# Design review: a minibinder for DUF302 domain-containing protein

Target sequence: MSEDPLKKLSDLASEAHTRIQQVHQHINPVVGVRRGMRDIGIPADAMTIDCLRTRRRIVLVLHDEDPGVLLYQFSTIDEDIGLDFQRMAMADVNVATLFSWMEDYFSDEAPDSPIH

Starting binder: DDDDNLDTIYFRFKDYIYVIIFNLDNGDYYFYNEDDDDDIDYEELREYVKKILRKFFSFFFKFLFFFKKK

The predicted pose of the binder on its target:
Amino acid sequence: MSEDPLKKLSDLASEAHTRIQQVHQHINPVVGVRRGMRDIGIPADAMTIDCLRTRRRIVLVLHDEDPGVLLYQFSTIDEDIGLDFQRMAMADVNVATLFSWMEDYFSDEAPDSPIH
Amino acid sequence: DDDDNLDTIYFRFKDYIYVIIFNLDNGDYYFYNEDDDDDIDYEELREYVKKILRKFFSFFFKFLFFFKKK
Repeated sequence: MSEDPLKKLSDLASEAHTRIQQVHQHINPVVGVRRGMRDIGIPADAMTIDCLRTRRRIVLVLHDEDPGVLLYQFSTIDEDIGLDFQRMAMADVNVATLFSWMEDYFSDEAPDSPIH
Repeated sequence: DDDDNLDTIYFRFKDYIYVIIFNLDNGDYYFYNEDDDDDIDYEELREYVKKILRKFFSFFFKFLFFFKKK
């Protein structure tokens, strides 16, 4: 059955981290899992997925007041966290979800090739 | 259990995945990979870890600021 939702998210992110580097060797994300904020009274866990090359960041939040919901935001390392988090059900989150987010957001190659 | 205040960061350096374990209570940290090679330049790795930790700290303080007000 389900255990800790942070453990589920972490396991999914670990697998997606492995897969993205096998497919796109130049995408080398840095994943940070943040469990210690509860000690200072914030009832949430967070995860960040950073691409240092593009300076882009995916912020993931699991807040106790929104059980079963993943809050997420596409941001940058250099800017403050915005307040416009998007939402999806944790039941819909899988390895392919995180893989496609990293693939789409961390690609800095030209989006269009000149093709005749 | 008694390690609930530990944060983790993982990243690839060369061909190995390293894990940083960071204790928010006292600021101690360590990093490891059990399978890395003797050919790893640990001075270069240590500098890379410092860069990662600086970005980790920046997010943490901003996250605290925005979510602490309740």

All structures and outcomes here were computed from predictions of the binding interface, not measured.

## Candidate 1

With R to K at position 12 (first strand) and F to R at position 67 (helix), the predicted interface became weaker. Neither this candidate nor the starting design docked reliably, so contacts offered no explanation. The starting design remained the template.

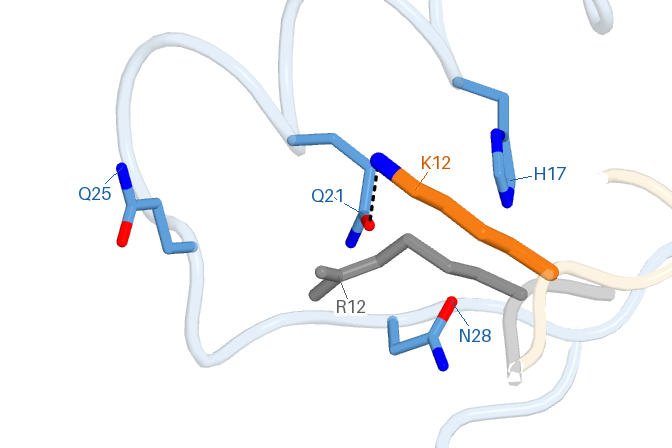
R to K at position 12, with the old side chain gray, the new one orange, and target H17, Q21, Q25 and N28 blue. Here and below, any dashes link polar atoms that lie close in one sampled model; a bond that most other predictions lack is treated as absent in the text.

## Candidate 2

As for I to Y at position 52 (helix) with K to H at position 70 (tail), the pair was predicted to bind worse and was dropped. The pose remained too uncertain to interpret.

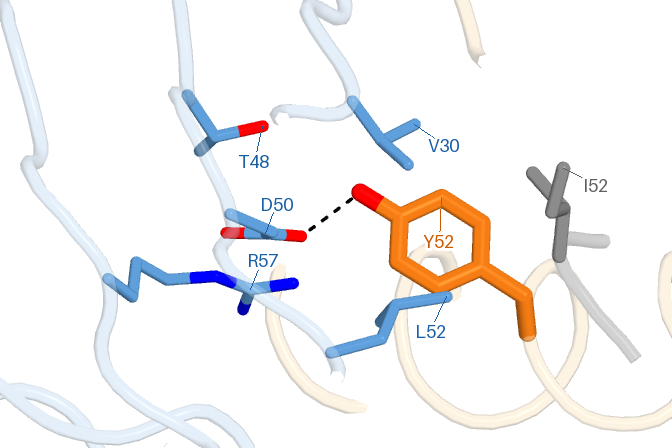
I to Y at position 52, with target V30, D50 and L52.

## Candidate 3

The candidate with F to W at helix position 59 was about level with the template in predicted binding. The tryptophan settled against target R34, T48, R57 and I81, but without a clear gain, F59 stayed.

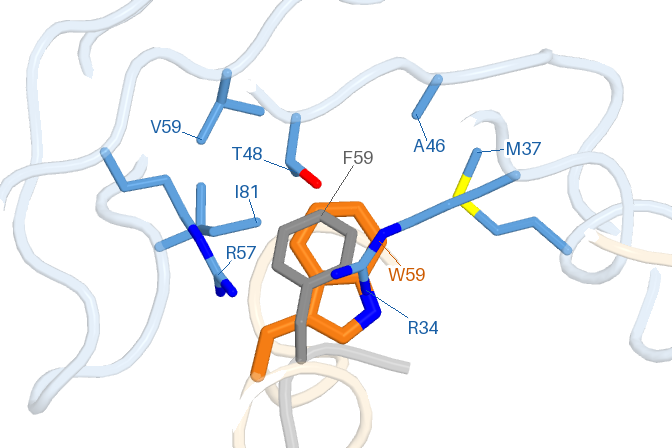
F to W at position 59, with target R34, T48, R57 and I81.

## Candidate 4

Y to L at position 10, in the first strand, made predicted binding stronger. Where the template had lacked a dependable pose, L10 now lay against target S14, H17 and V31, hydrogen-bonding backbone to backbone with V31. The smaller leucine probably fitted beside the target helix and let the strands pair. It was kept.

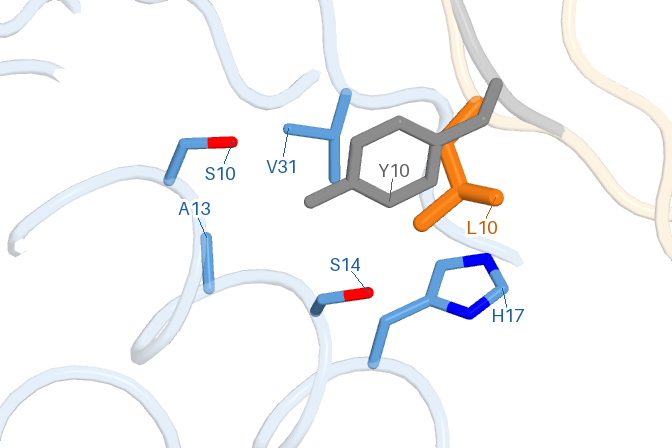
Y to L at position 10, with target S14, H17 and V31.

## Candidate 5

Under L to A at position 10 and R to P at position 12, the predicted interface became far weaker, and both strand swaps were dropped. The template's R12 had hydrogen-bonded to target Q21, Q25 and N28; now no reliable pose remained. Alanine offers little packing and proline disrupts strands, so either could have been responsible.

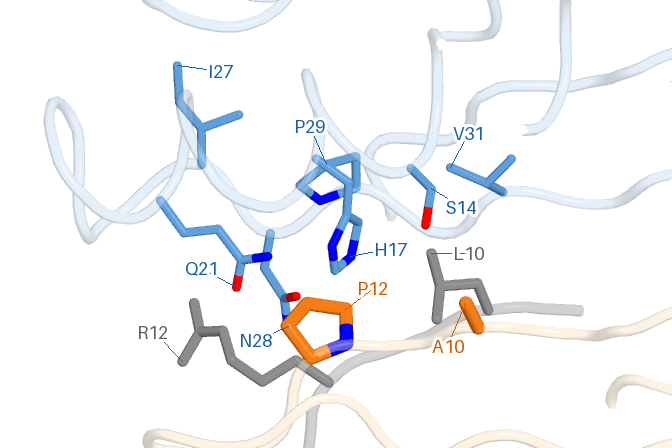
R to P at position 12 and L to A at position 10, overlaid on the earlier pose, with target H17, Q21, N28 and V31.

## Candidate 6

With L to P at loop position 6 and F to Q at helix position 56, the candidate bound better in the prediction and became the template. Position 6 lost a marginal contact with target R35. F56 had leaned on target R34, whereas Q56 kept the backbone hydrogen bond there and added hydrogen bonds to target T48 and D50. An amide plausibly suited this polar patch, though neither swap was tested alone.

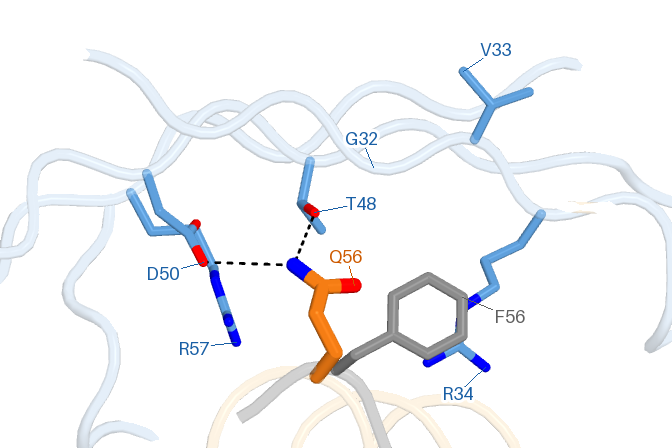
F to Q at position 56, with target R34, T48 and D50.

## Candidate 7

The candidate with K to I at position 55 and F to I at position 63, both helical, was a stronger predicted binder and replaced the template. I55 still touched target I77, losing a backbone hydrogen bond to target R57 but removing a positive charge near target R55. I63 kept target M37 and I81 while releasing A46 and V61. Reduced repulsion or repacking may have helped.

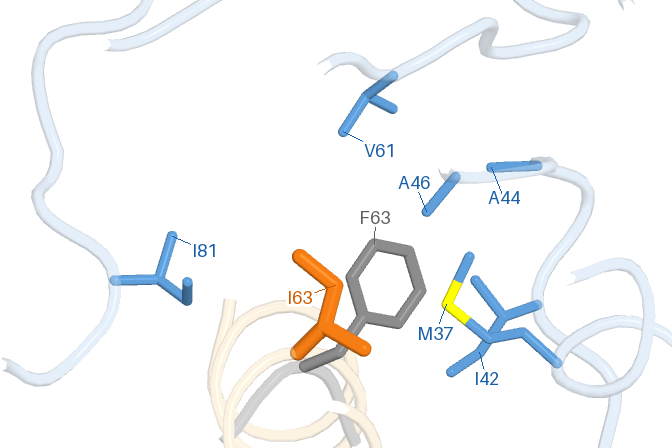
F to I at position 63, with target M37, A46, V61 and I81.

## Candidate 8

N to E at position 5 (loop), L to I at position 10 and F to Y at position 11 (strand), and F to V at position 67 (helix) made predicted binding far weaker. The template's L10 had rested on target S14 and H17, its F11 on V30, and its F67 on I42, V61 and H63. Docking became uncertain, leaving the cause unresolved, and all were discarded.

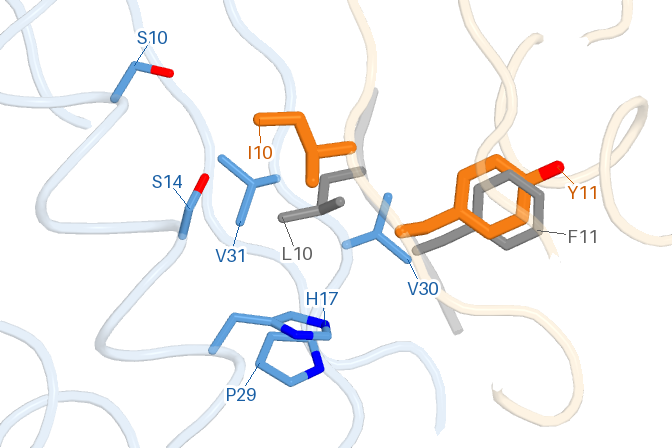
L to I at position 10 and F to Y at position 11, with target S14, H17, V30 and V31.

## Candidate 9

Under D to S at position 38 and K to N at position 70, the modelled interface became stronger, and both loop swaps were kept. Contacts did not explain the gain: before and after, position 38 had no lasting partner and position 70 only grazed target L83.

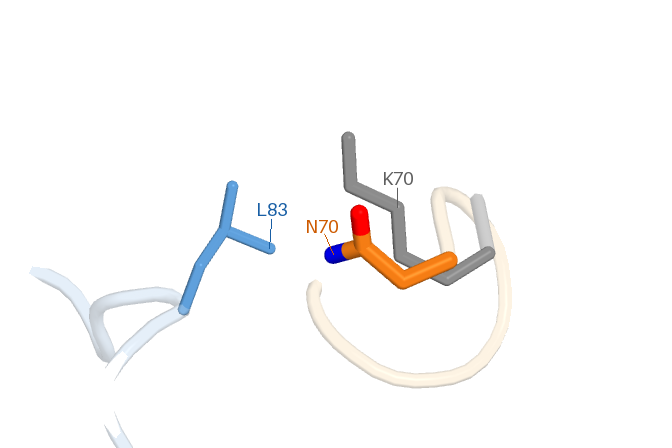
K to N at position 70, with target L83.

## Candidate 10

As for F to M at strand position 11, it was predicted to bind about the same. Both side chains covered target V30, suggesting that either hydrophobic residue could serve. The template kept F11.

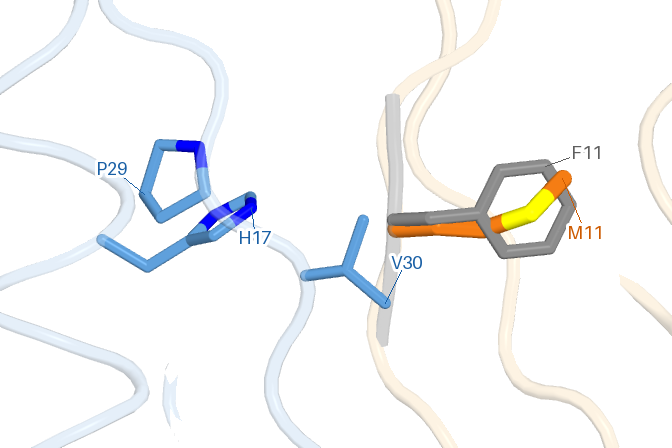
F to M at position 11, with target H17, P29 and V30.

## Candidate 11

The candidate with L to V at position 10 (strand) and F to I at position 66 (helix) was a weaker predicted binder and was set aside. V10 still paired with target V31 but lost the packing against S14 and H17. I66 held target I81 and L83 but lost F85. Shorter reach at either site may have been costly.

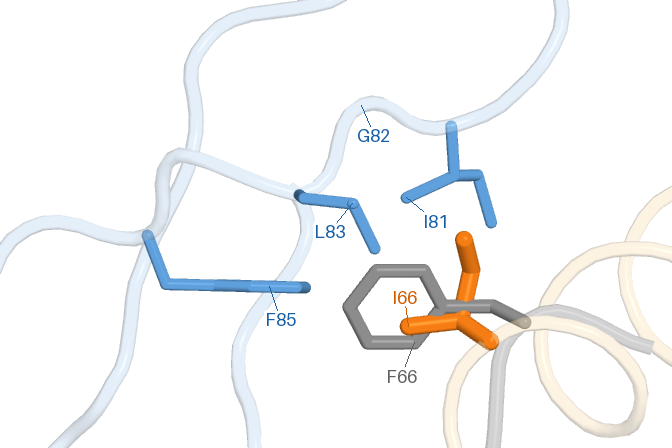
F to I at position 66, with target I81, L83 and F85.

## Candidate 12

D to N at position 1 and N to T at position 26 (loops), T to V at position 8 (strand), and I to L at position 52 (helix) made predicted binding stronger. All entered the template. Position 8 still paired with target V33, position 52 still met target V30, N1 brushed target D39, and position 26 stayed unengaged. These similar contacts left the gain unexplained.

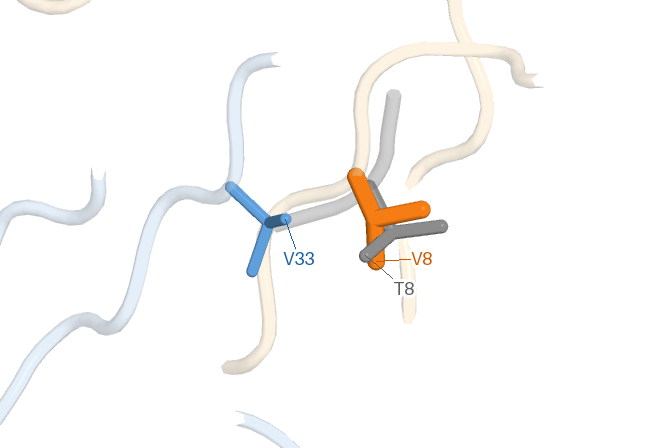
T to V at position 8, with target V33.

## Candidate 13

With L to R at position 10 (strand) and L to I at position 64 (helix), the computed interface became weaker, so the template stood. R10 gained hydrogen bonds to target S14, H17 and T18 but stopped packing against H17. I64 touched target I42 as well as I40. The new bonds may not have repaid partly burying a charge, though the swaps were not separated.

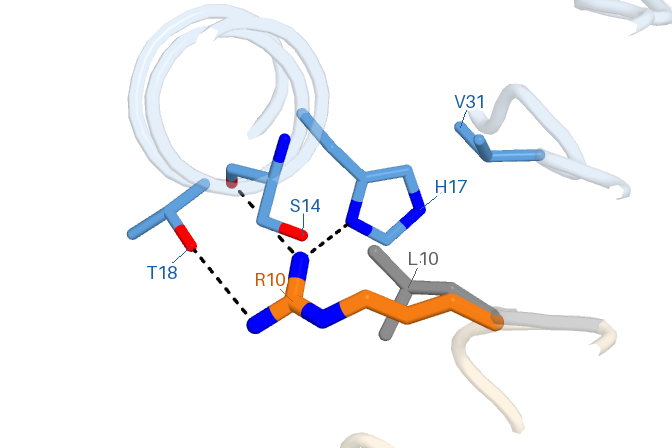
L to R at position 10, with target S14, H17, T18 and V31.

## Candidate 14

As for L to N at position 52 with L to F at position 64, this helix pair was predicted to bind far worse and was rejected. N52 lost the leucine's contact with target V30, while F64 reached target I42 alongside I40. Lost hydrophobic packing or a bulky ring shifting the helix could have been responsible; binder F59 also left target R34.

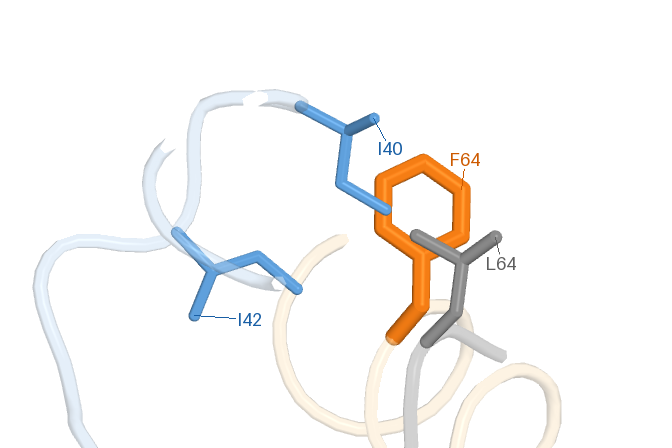
L to F at position 64, with target I40 and I42.

## Candidate 15

The candidate with N to Y at position 5 (loop), F to A at position 22 (second strand) and F to Y at position 31 (third strand) was a stronger predicted binder and became the template. Position 5 traded packing against target R35 for a backbone hydrogen bond. Binder D2 and P6 also gained backbone bonds to R35, while D7 lost its bonds to target R35 and G36. Neither A22 nor Y31 steadily touched the target, so the rearranged loop was a plausible but unproven cause.

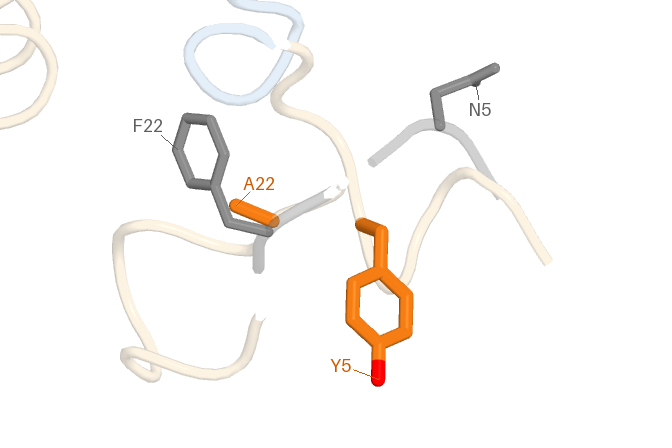
N to Y at position 5 and F to A at position 22, with the old binder overlaid on the new pose.

## Candidate 16

F to I at helix position 60 made little difference to predicted binding, and F60 stayed. Isoleucine held target R34 but lost G36, suggesting that the ring's extra reach mattered little.

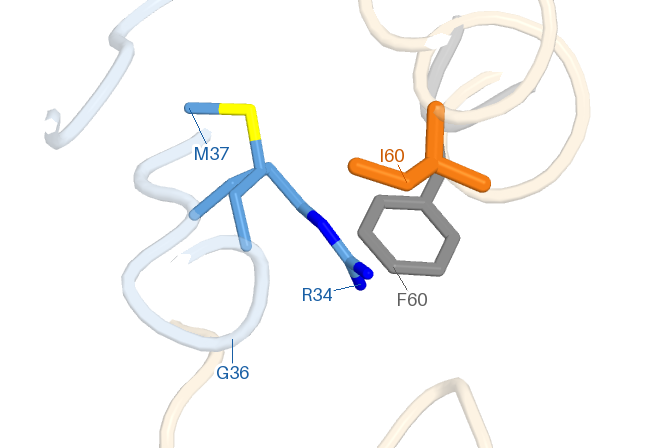
F to I at position 60, with target R34, G36 and M37.

## The final design

Candidate 15 was the best overall, with far better predicted binding than the start and a confidently modelled interface. It also carried the swaps from candidates 4, 6, 7, 9 and 12.

Final binder: NDDDYPDVILFRFKDYIYVIIANLDTGDYYYYNEDDDSDIDYEELREYVKKLLRIQFSFFFKILFFFKKN

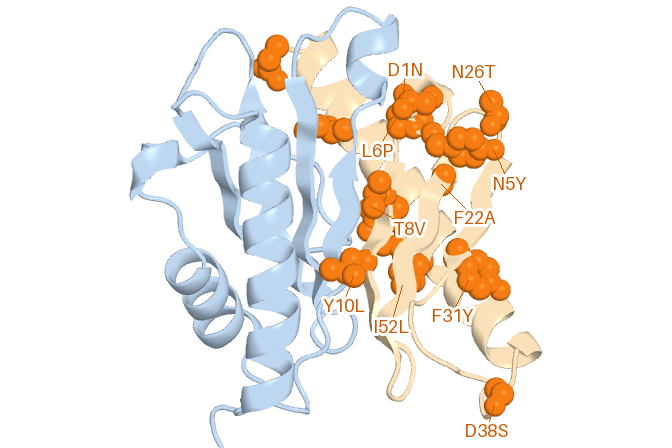
The final complex, with the target pale blue, the binder pale orange, and side chains changed from the start as orange spheres.

## What this target wants

The predictions favored a binder strand pairing with target V33 and V31 through positions 8 and 10. Leucine at 10, against target S14 and H17, was the only gain traced to a single swap. Nearby, a hydrophobic residue at 11 covered target V30, R12 bonded to target Q21, Q25 and N28, and D7 formed a salt bridge with target R34.

Along the helix, the favored designs placed polar Q56 against target R34, T48 and D50, amid hydrophobic contacts: binder L52 on target V30, F59 on A46 and V59, I63 and L64 on M37, F66 on I81, L83 and F85, and F67 on I42 and H63.

The predictions argued against tyrosine at 10. More tentatively, since these swaps came in combinations, they disfavored small, beta-branched or charged residues at 10, replacing R12 or L64, polar groups at 52, and losing the rings at 66 or 67.